Side-chain changes in an antibody Fv directed at an archaeal DUF4242 protein

The Fv covers a largely acidic surface of an archaeal DUF4242 domain-containing protein, formed by two helical stretches and their neighbouring loops, with nonpolar side chains set among the charges. Every structure and every effect on binding described here comes from a predictive model, and none is measured.

Target: MSKFLAVHPMPEPMTVEDATPVGEKTKSLSNADAYWVSSWAQLDDEGKIVKLFCEWNAKSLEDVEDLIEKTEVPTEGVYPMMKVDSEDFR

Starting Fv: VH: QITLKESGPTLVKPTQTLTLTCTFSGFSLNTPDERVSWIRQPPGKALEWLASISSKDREFNNPSLKSRLTVTKDTSKNQVVLTMTNMDPVDTATYYCARAVRLLIPPYVFDVWGQGTLVTVSS VL: DIQMTQSPSSLSTSVGDRVTITCRASQGIGKYLAWYQQKPGKAPKLLIYAASNLHSGVASRFSGSGSGTDFTFTISSLQPEDVATYFCQQYLILPKTFGQGTKLEIK

The predicted pose of the binder on its target:
């Protein structure tokens, strides 16, 4: 399993309440080939979501892309990731 | 303006393969914000989503019909083609193609529909 | 699959009356619901998306509300040209699914 970051700009700023069903859908679509781990939501001044940064574990980039298309969420790109921990730079 | 038009046979015999073409204008199906979808309506019954195709040629099919459906596109002709195998009299319906777009929130909704074409499956 | 149930199945009322149609989803769909108008022999026309947002060019007498599982469509003052069948549709989960429709007639 490799790590990927998917970047989703919202067409319009969304409340957390309106985004929650899409998050539930994404969780339900996760499987052994691609699994949604967590997200960072970039907020505007009113606390609405303008961009999502979604962490995935998956067998391949293509597995993430295939699943994301079923979510129907706008996607800027999906990128391979490597974690760099600040504790490694003492 | 944006238009879609369905074309193909109006009469098909049981077990035959149906091929329908959706020809559209006013958009090019070249952005991730657009899809083209096929929806059918049996006489007097509810609409049923059949399939969609994205600008990147990703196909999404109704699971109840998945093995019978194929959707392809030809962007040079602004056309999307539905192929449906092993037709049966219960598949008699008006077949629509429609543009799907994101409006306000992320999932796609069908904003412009073709006029539809009635396909009768009969011996 | 998400089942969409409309009520009533048919409705007959007078010009100028307020019309209310309800739609229930078998599980929560947030605000991801659309309403369509279909006149006899014609394709559906999108009226409302995201439960309450009027599509471009749609008359202001049409409105929608609701969230989760229960949704309402309203015509504030029925006009003769509003004779049609009205469908709700959830668009959160594939397969996209439609209500069975409500046939609206004028007395």
């Amino acid at each position: 399993m490799s790590k990927f970051l998917a970047v989703h700009p919202m067409p319009e700023p969304m409340t957390v309440e309106d985004a929650t069903p899409v998050g539930e859908k994404t969780k339900s679509l996760s499987n052994a080939d691609a699994y949604w781990v967590s997200s960072w939501a970039q907020l505007d001044d009113e606390g609405k979501i303008v961009k999502l940064f979604c962490e995935w574990n998956a067998k391949s980039l293509e597995d993430v892309e295939d699943l994301i298309e079923k979510t129907e969420v706008p996607t800027e790109g999906v990128y391979p990731m490597m974690k760099v921990d600040s504790e490694d730079f003492r | 303006q944006i238009t879609l038009k369905e074309s193909g046979p109006t009469l098909v015999k049981p077990t035959q393969t149906l091929t329908l073409t959706c020809t559209f204008s006013g958009f090019s199906l070249n952005t991730p914000d657009e899809r083209v979808s096929w929806i059918r309506q049996p006489p007097g019954k509810a609409l049923e989503w059949l399939a969609s195709i994205s600008s990147k040629d990703r196909e999404f099919n109704n699971p109840s019909l998945k093995s019978r459906l194929t959707v392809t596109k030809d962007t040079s002709k602004n056309q999307v083609v539905l192929t449906m195998t092993n037709m049966d009299p219960v598949d008699t319906a008006t077949y629509y193609c429609a543009r799907a777009v994101r409006l306000l929130i992320p999932p796609y909704v069908f904003d412009v529909w073709g006029q539809g074409t009635l396909v009768t499956v009969s011996s | 699959d998400i089942q969409m149930t409309q009520s009533p199945s048919s409705l007959s009322t007078s010009v100028g009356d307020r019309v209310t149609i309800t739609c229930r989803a078998s599980q929560g769909i947030g605000k991801y619901l659309a309403w369509y108008q279909q006149k006899p022999g014609k394709a559906p026309k999108l009226l409302i998306y995201a439960a309450s947002n009027l599509h471009s060019g749609v008359a202001s007498r049409f409105s929608g509300s609701g969230s989760g599982t229960d949704f309402t469509f309203t015509i504030s003052s029925l006009q003769p040209e509003d004779v049609a069948t009205y469908f709700c549709q959830q668009y959160l989960i594939l397969p996209k699914t439609f209500g069975q429709g409500t046939k609206l007639e004028i007395k």

Numbering is sequential along each chain and follows no antibody scheme. Binder residues carry the prefix VH or VL, and all others belong to the target.

At the start, VH R35, VH R58 and VL K96 form salt bridges with the acidic patch of E65, D66, E69 and E72. CDR-H3 lies against the loops bearing E12, M14 and E72 to P74, while VL Y32, VL L92 and VL I93 meet the helical stretch from D18 to K25. Each mutant is made from, and compared with, the running best, which is initially this Fv.

Mutant 1. VL I93->D replaces a CDR-L3 isoleucine that rests against K25. The mutant is a better predicted binder and becomes the running best. The aspartate stays against K25 and adds a salt bridge to it, which probably explains the gain, since isoleucine offers nothing to a lysine's charge. Elsewhere, the VH Y108 backbone gains a hydrogen bond to E72, and VH P107 loses contact with that residue.

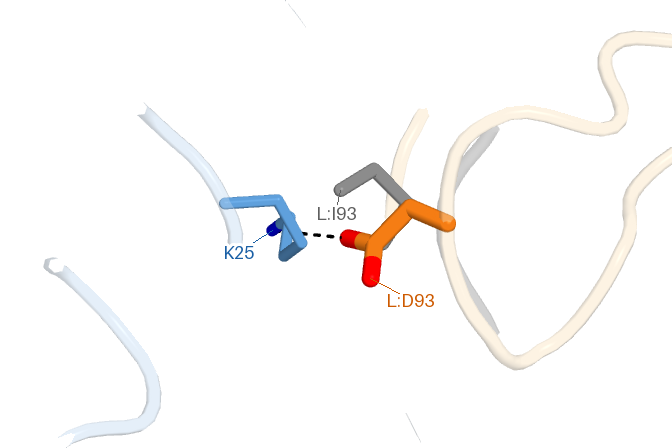
VL I93->D beside K25, with the old side chain in gray, the new one in orange and target residues in blue. Throughout, dashed lines are the polar contacts of just the one model drawn; the discussion ignores those that don't recur across predictions.

Mutant 2. VH L104->H alters a CDR-H3 leucine that only grazes E12. The change is predicted to be tolerated without benefit and is not kept. Histidine lies against E12 and hydrogen-bonds to it, but VH I105 loses M14 and VH P106 loses V73. The polar gain and nonpolar losses may cancel.

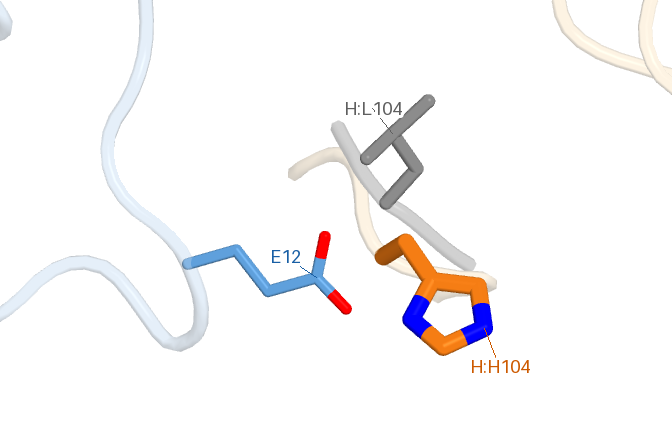
VH L104->H beside target E12.

Mutant 3. VL L92->Y and VL K96->H together alter CDR-L3, where the leucine sits on P21 and V22 and the lysine pairs with E72. By the model, the mutant is far less likely to bind, and it is discarded. The Fv cannot be placed reliably, so the new contacts are unknown. Tyrosine may crowd the helix, and a mostly neutral histidine would be a poor substitute in a salt bridge, but the two effects cannot be separated.

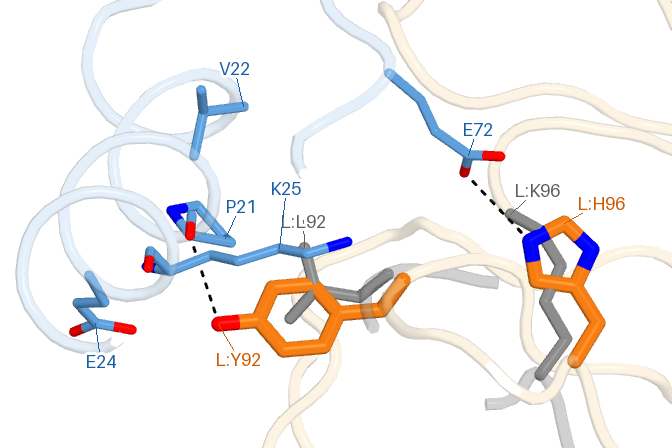
VL L92->Y and VL K96->H with target P21, V22, E24, K25 and E72.

Mutant 4. VL K31->Q changes a CDR-L1 lysine lying against D18. The mutant underperforms in silico, and the lysine stays. Although glutamine hydrogen-bonds to D18, a neutral amide probably cannot replace the attraction of a positive charge near this aspartate.

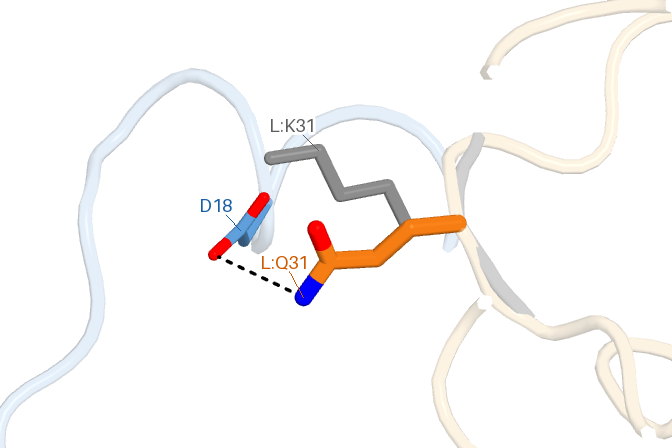
VL K31->Q beside target D18.

Mutant 5. VH Y108->T is combined with VL L92->G. The tyrosine contacts E72 and hydrogen-bonds to it through the backbone, while the leucine covers P21 and V22. The pair is predicted to be severely damaging and is dropped. No dependable binding arrangement emerges. Both changes shrink interface side chains, so lost packing is a plausible cause, though neither can be singled out.

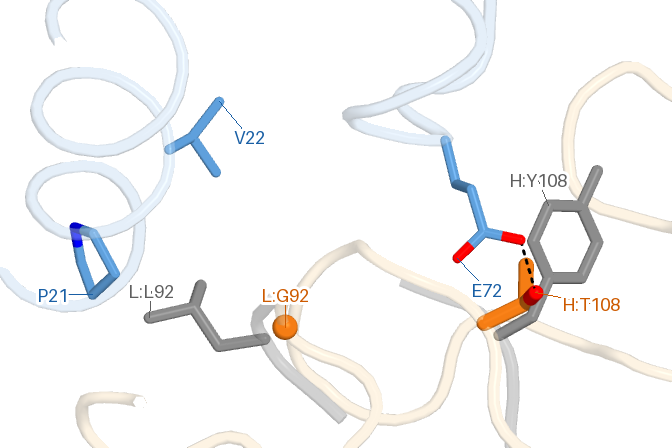
VL L92->G and VH Y108->T with target P21, V22 and E72.

Mutant 6. VL D93->T replaces the aspartate that touches K25 and forms a salt bridge with it. The change is expected to hurt, so aspartate is retained. Threonine still touches K25 but makes no ion pair. Because isoleucine and threonine both reach this lysine and both trail aspartate, negative charge appears to be the useful property.

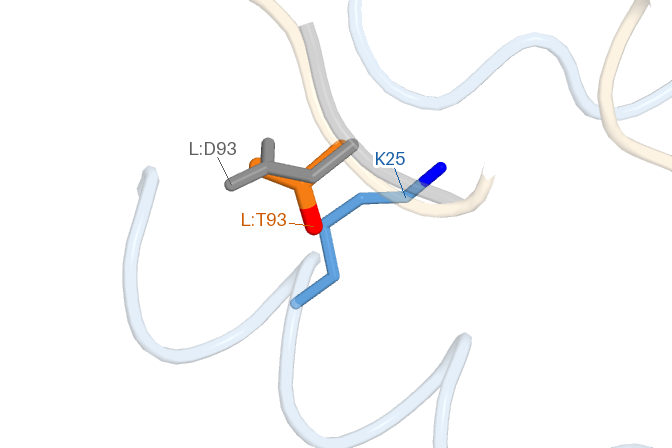
VL D93->T beside target K25.

Mutant 7. VL Y32->K exchanges a CDR-L1 tyrosine that lies over P21 and V22 and hydrogen-bonds to the D18 backbone. The result is a much poorer predicted binder and is set aside. The model settles on no trustworthy complex. A flexible, charged lysine presumably cannot cover this nonpolar part of the helix as a flat ring does.

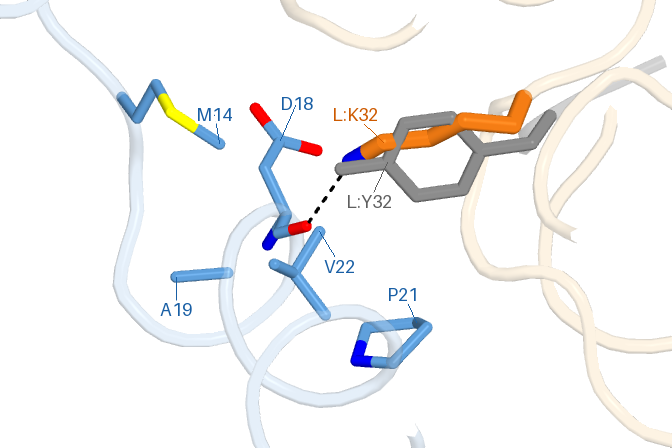
VL Y32->K with target M14, D18, A19, P21 and V22.

Mutant 8. VH R58->Y accompanies VL Y32->Q. The CDR-H2 arginine lies along E65 and E69 and forms salt bridges with E65 and D66, while VL Y32 engages D18, P21 and V22. The mutant underperforms greatly in silico, and neither change is kept. VH Y58 retains only the E69 contact, VL Q32 merely brushes the tyrosine's former partners, and VH R102 gains a hydrogen bond to the V73 backbone. On this mutant alone, either the lost salt bridges or the uncovered helix could be responsible.

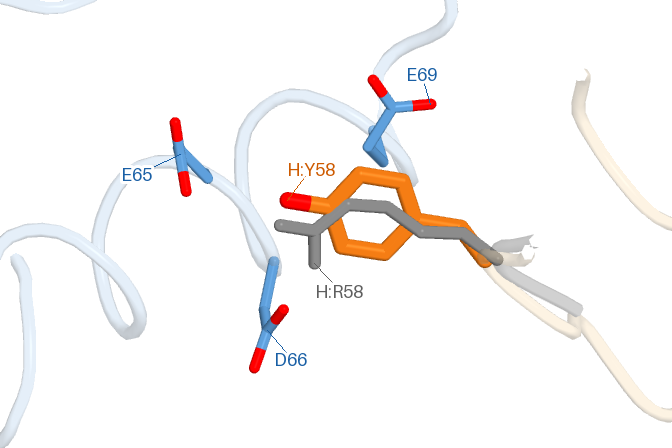
VH R58->Y with target E65, D66 and E69.

Mutant 9. VH R102->L is paired with VL G30->A. The CDR-H3 arginine touches P74 and hydrogen-bonds to the E72 backbone, and the glycine scarcely reaches P21. The mutant is less likely to bind, by the model, and is not adopted. Leucine contacts P11 and P74 without the hydrogen bond, and alanine settles against P21. Some packing is gained around M10 and E72, but VH Y108 loses its backbone bond to E72, VL L92 leaves V22, and VL D93 no longer nestles against K25. Lost hydrogen bonding at E72 may outweigh the added packing, although the alanine could also contribute.

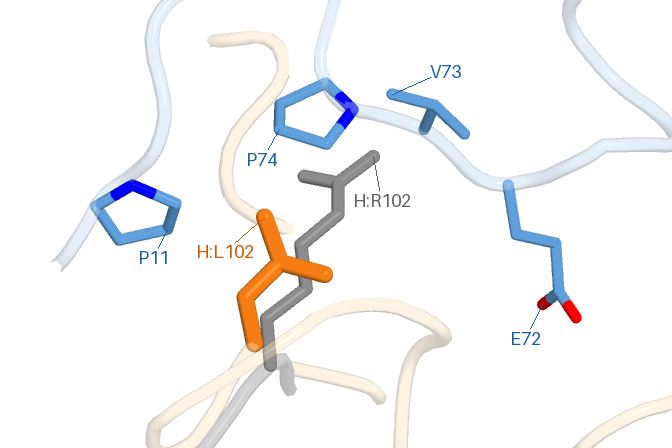
VH R102->L with target P11, E72, V73 and P74.

Mutant 10. VH Y108->L and VL L94->E replace a tyrosine that contacts E72 and a leucine at the fringe of K70 and E72. The pair is predicted to be tolerated, and the running best is unchanged. VH L108 preserves both the packing and the backbone bond with E72, suggesting that a ring is not essential there. VL E94 brings a like charge near E72, while E69 trades its salt bridge with VH R35 for one with VH R58 and gains a hydrogen bond with VH S54. These shifts may offset one another.

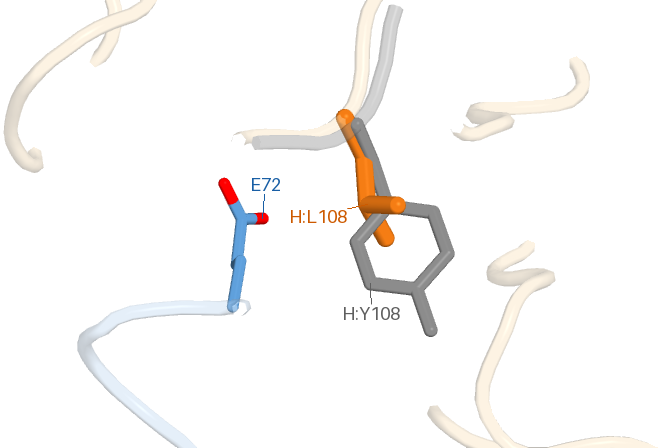
VH Y108->L beside target E72.

Mutant 11. VL L92->W enlarges the side chain that sits on P21 and V22. The change is expected to hurt badly and is rejected. The model finds no reliable placement for the Fv. Tyrosine and glycine also fare very poorly here, albeit alongside other changes, so the site seems to suit a nonpolar side chain of about leucine's size.

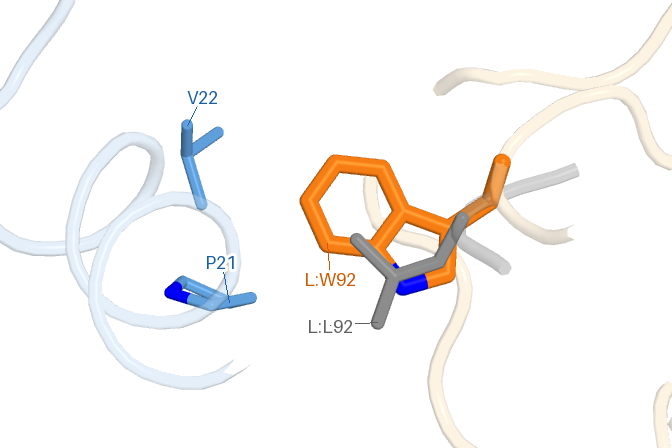
VL L92->W with target P21 and V22.

Mutant 12. VH R35->H is made with VL Y32->N. The CDR-H1 arginine pairs with E69 and E72 and hydrogen-bonds to the E69 backbone, while the tyrosine spans D18, P21 and V22. The mutant is a poorer predicted binder and is dropped. Histidine makes no lasting target contact, and asparagine only skims P21. VH R58 moves a salt bridge from E65 to E69, VH L104 closes on E12, and VH I105 loses M14. Both changes strip away interactions, so either may contribute. The contacts do not explain why the penalty is milder than in the other VL Y32 mutants.

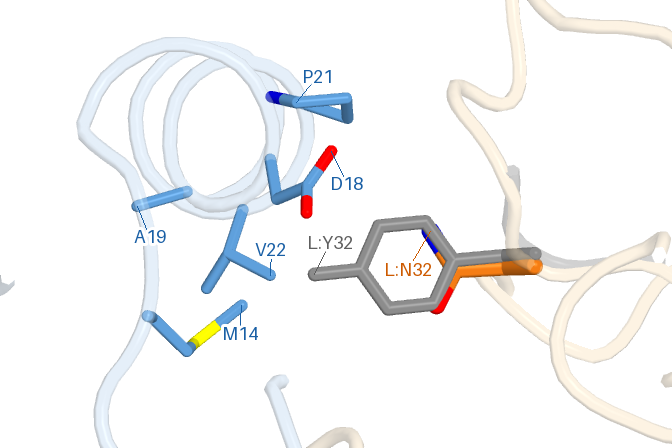
VL Y32->N with target M14, D18, A19, P21 and V22.

Mutant 13. VH R58->Y, on its own, replaces the arginine that touches E69 and pairs with E65 and D66. The mutant performs about level with the running best in silico and is not carried forward. Tyrosine keeps only the E69 contact, so these salt bridges appear dispensable, perhaps because water competes well for the charges. This points to VL Y32->Q as the main source of the large loss in mutant 8.

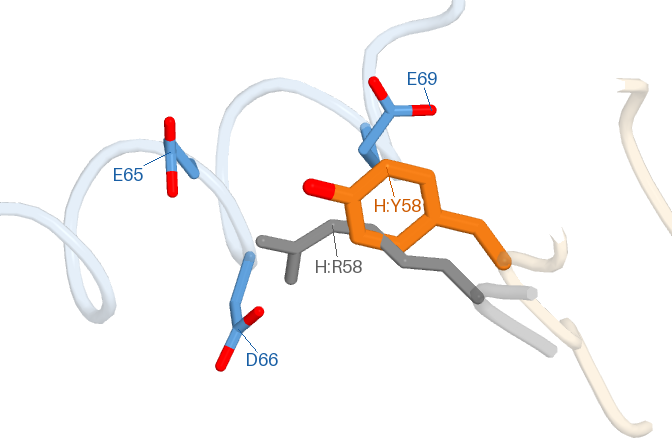
VH R58->Y beside target E65, D66 and E69.

Mutant 14. VH R102->Y and VH Y108->F both lie in CDR-H3. The arginine touches P74 and bonds to the E72 backbone, while VH Y108 contacts E72 and bonds to it through its own backbone. The pair is predicted to be advantageous, and the mutant becomes the running best. VH Y102 keeps the hydrogen bond while lying against P11, E72 and P74, and VH F108 preserves its predecessor's contacts. Nearby, VH I105 reaches D18, VH P106 exchanges V73 for P11, and VH P107 regains E72. Tyrosine may suit VH position 102 because it combines leucine's proline contacts with arginine's hydrogen bond, but neither change is tested alone.

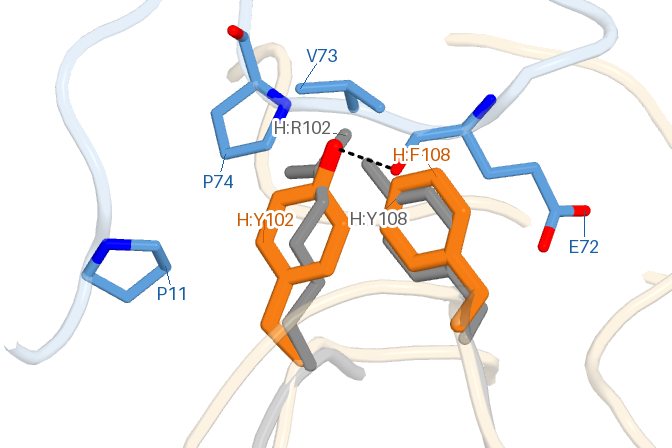
VH R102->Y and VH Y108->F with target P11, E72, V73 and P74.

Mutant 15. VH P106->G replaces a CDR-H3 proline set against P11 and P74. The change is predicted to be damaging, and proline remains. Glycine makes only glancing contact with E72, V73 and P74, although VH Y102 now touches V73 and bonds to its backbone. The proline ring probably supplies both nonpolar surface and loop rigidity, neither of which glycine provides.

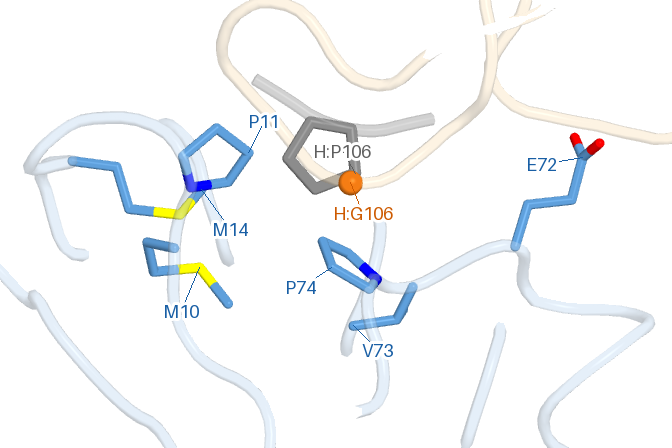
VH P106->G with target M10, P11, M14, E72, V73 and P74.

Mutant 16. VL Y32->K recurs on the updated running best, where the tyrosine still covers P21 and V22 and bonds to the D18 backbone. By the model, this mutant is much less likely to bind, and it is discarded. Again no credible complex forms, which suggests that the altered CDR-H3 cannot compensate for lysine at this site.

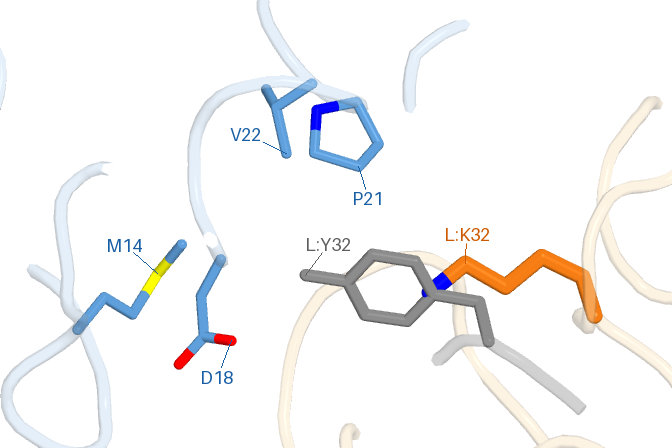
VL Y32->K with target M14, D18, P21 and V22.

Mutant 17. VH L104->H recurs on the same running best, where the leucine now rests against E12. The mutant outperforms it in silico and takes its place. Histidine contacts and hydrogen-bonds to E12 as in mutant 2, but the two backbones now also share a hydrogen bond, and no contacts are lost elsewhere. The changes at VH positions 102 and 108 may seat the loop so that histidine engages E12 without cost to its neighbours.

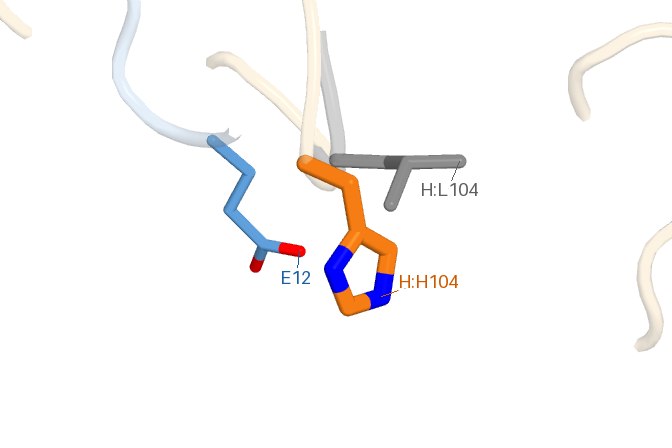
VH L104->H next to target E12.

The overall best is mutant 17, which carries VL I93->D, VH R102->Y, VH L104->H and VH Y108->F. It is a far better predicted binder than the starting Fv, and its interface is modelled with confidence.

Final Fv: VH: QITLKESGPTLVKPTQTLTLTCTFSGFSLNTPDERVSWIRQPPGKALEWLASISSKDREFNNPSLKSRLTVTKDTSKNQVVLTMTNMDPVDTATYYCARAVYLHIPPFVFDVWGQGTLVTVSS VL: DIQMTQSPSSLSTSVGDRVTITCRASQGIGKYLAWYQQKPGKAPKLLIYAASNLHSGVASRFSGSGSGTDFTFTISSLQPEDVATYFCQQYLDLPKTFGQGTKLEIK

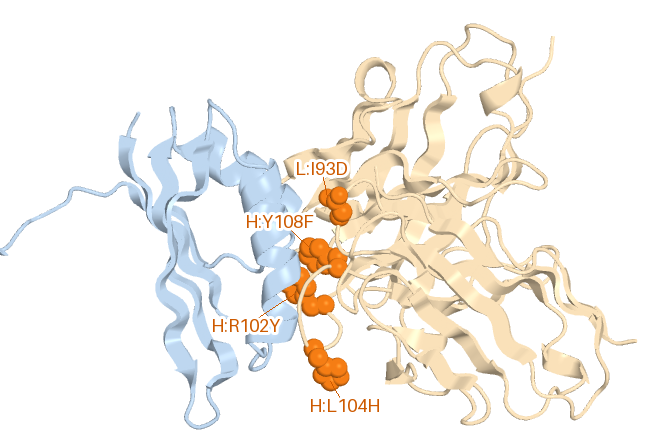
The whole final complex, with the target in pale blue, the binder in pale orange and side chains that differ from the start as orange spheres.

On the target helix from D18 to K25, the predictions favor close coverage of P21 and V22 by tyrosine at VL 32 and a medium-sized nonpolar side chain, leucine, at VL 92. They also favor complementary charges on either side, with VL K31 near D18 and VL D93 near K25, although the final model shows a salt bridge only for the former pair.

Around the target loops, the predictions favor a CDR-H3 that combines packing with hydrogen bonds. This means tyrosine at VH 102 against P11, E72 and P74, accompanied by phenylalanine at VH 108, where other large side chains also seem acceptable. It also means a rigid proline at VH 106 and, in that setting, histidine at VH 104 for E12. Positive charges at VH 35 and VL 96 remain paired with the acidic patch at E69 and E72, though neither is tested alone, whereas VH 58 can give up its charge for tyrosine.

The predictions most strongly disfavor lysine at VL 32 and tryptophan at VL 92. Amides at VL 32 and tyrosine or glycine at VL 92 are also suspect, on the evidence of paired changes. Glycine at VH 106 and the neutral residues tried at VL 31 and VL 93 are likewise expected to hurt, even where the replacement makes a hydrogen bond of its own.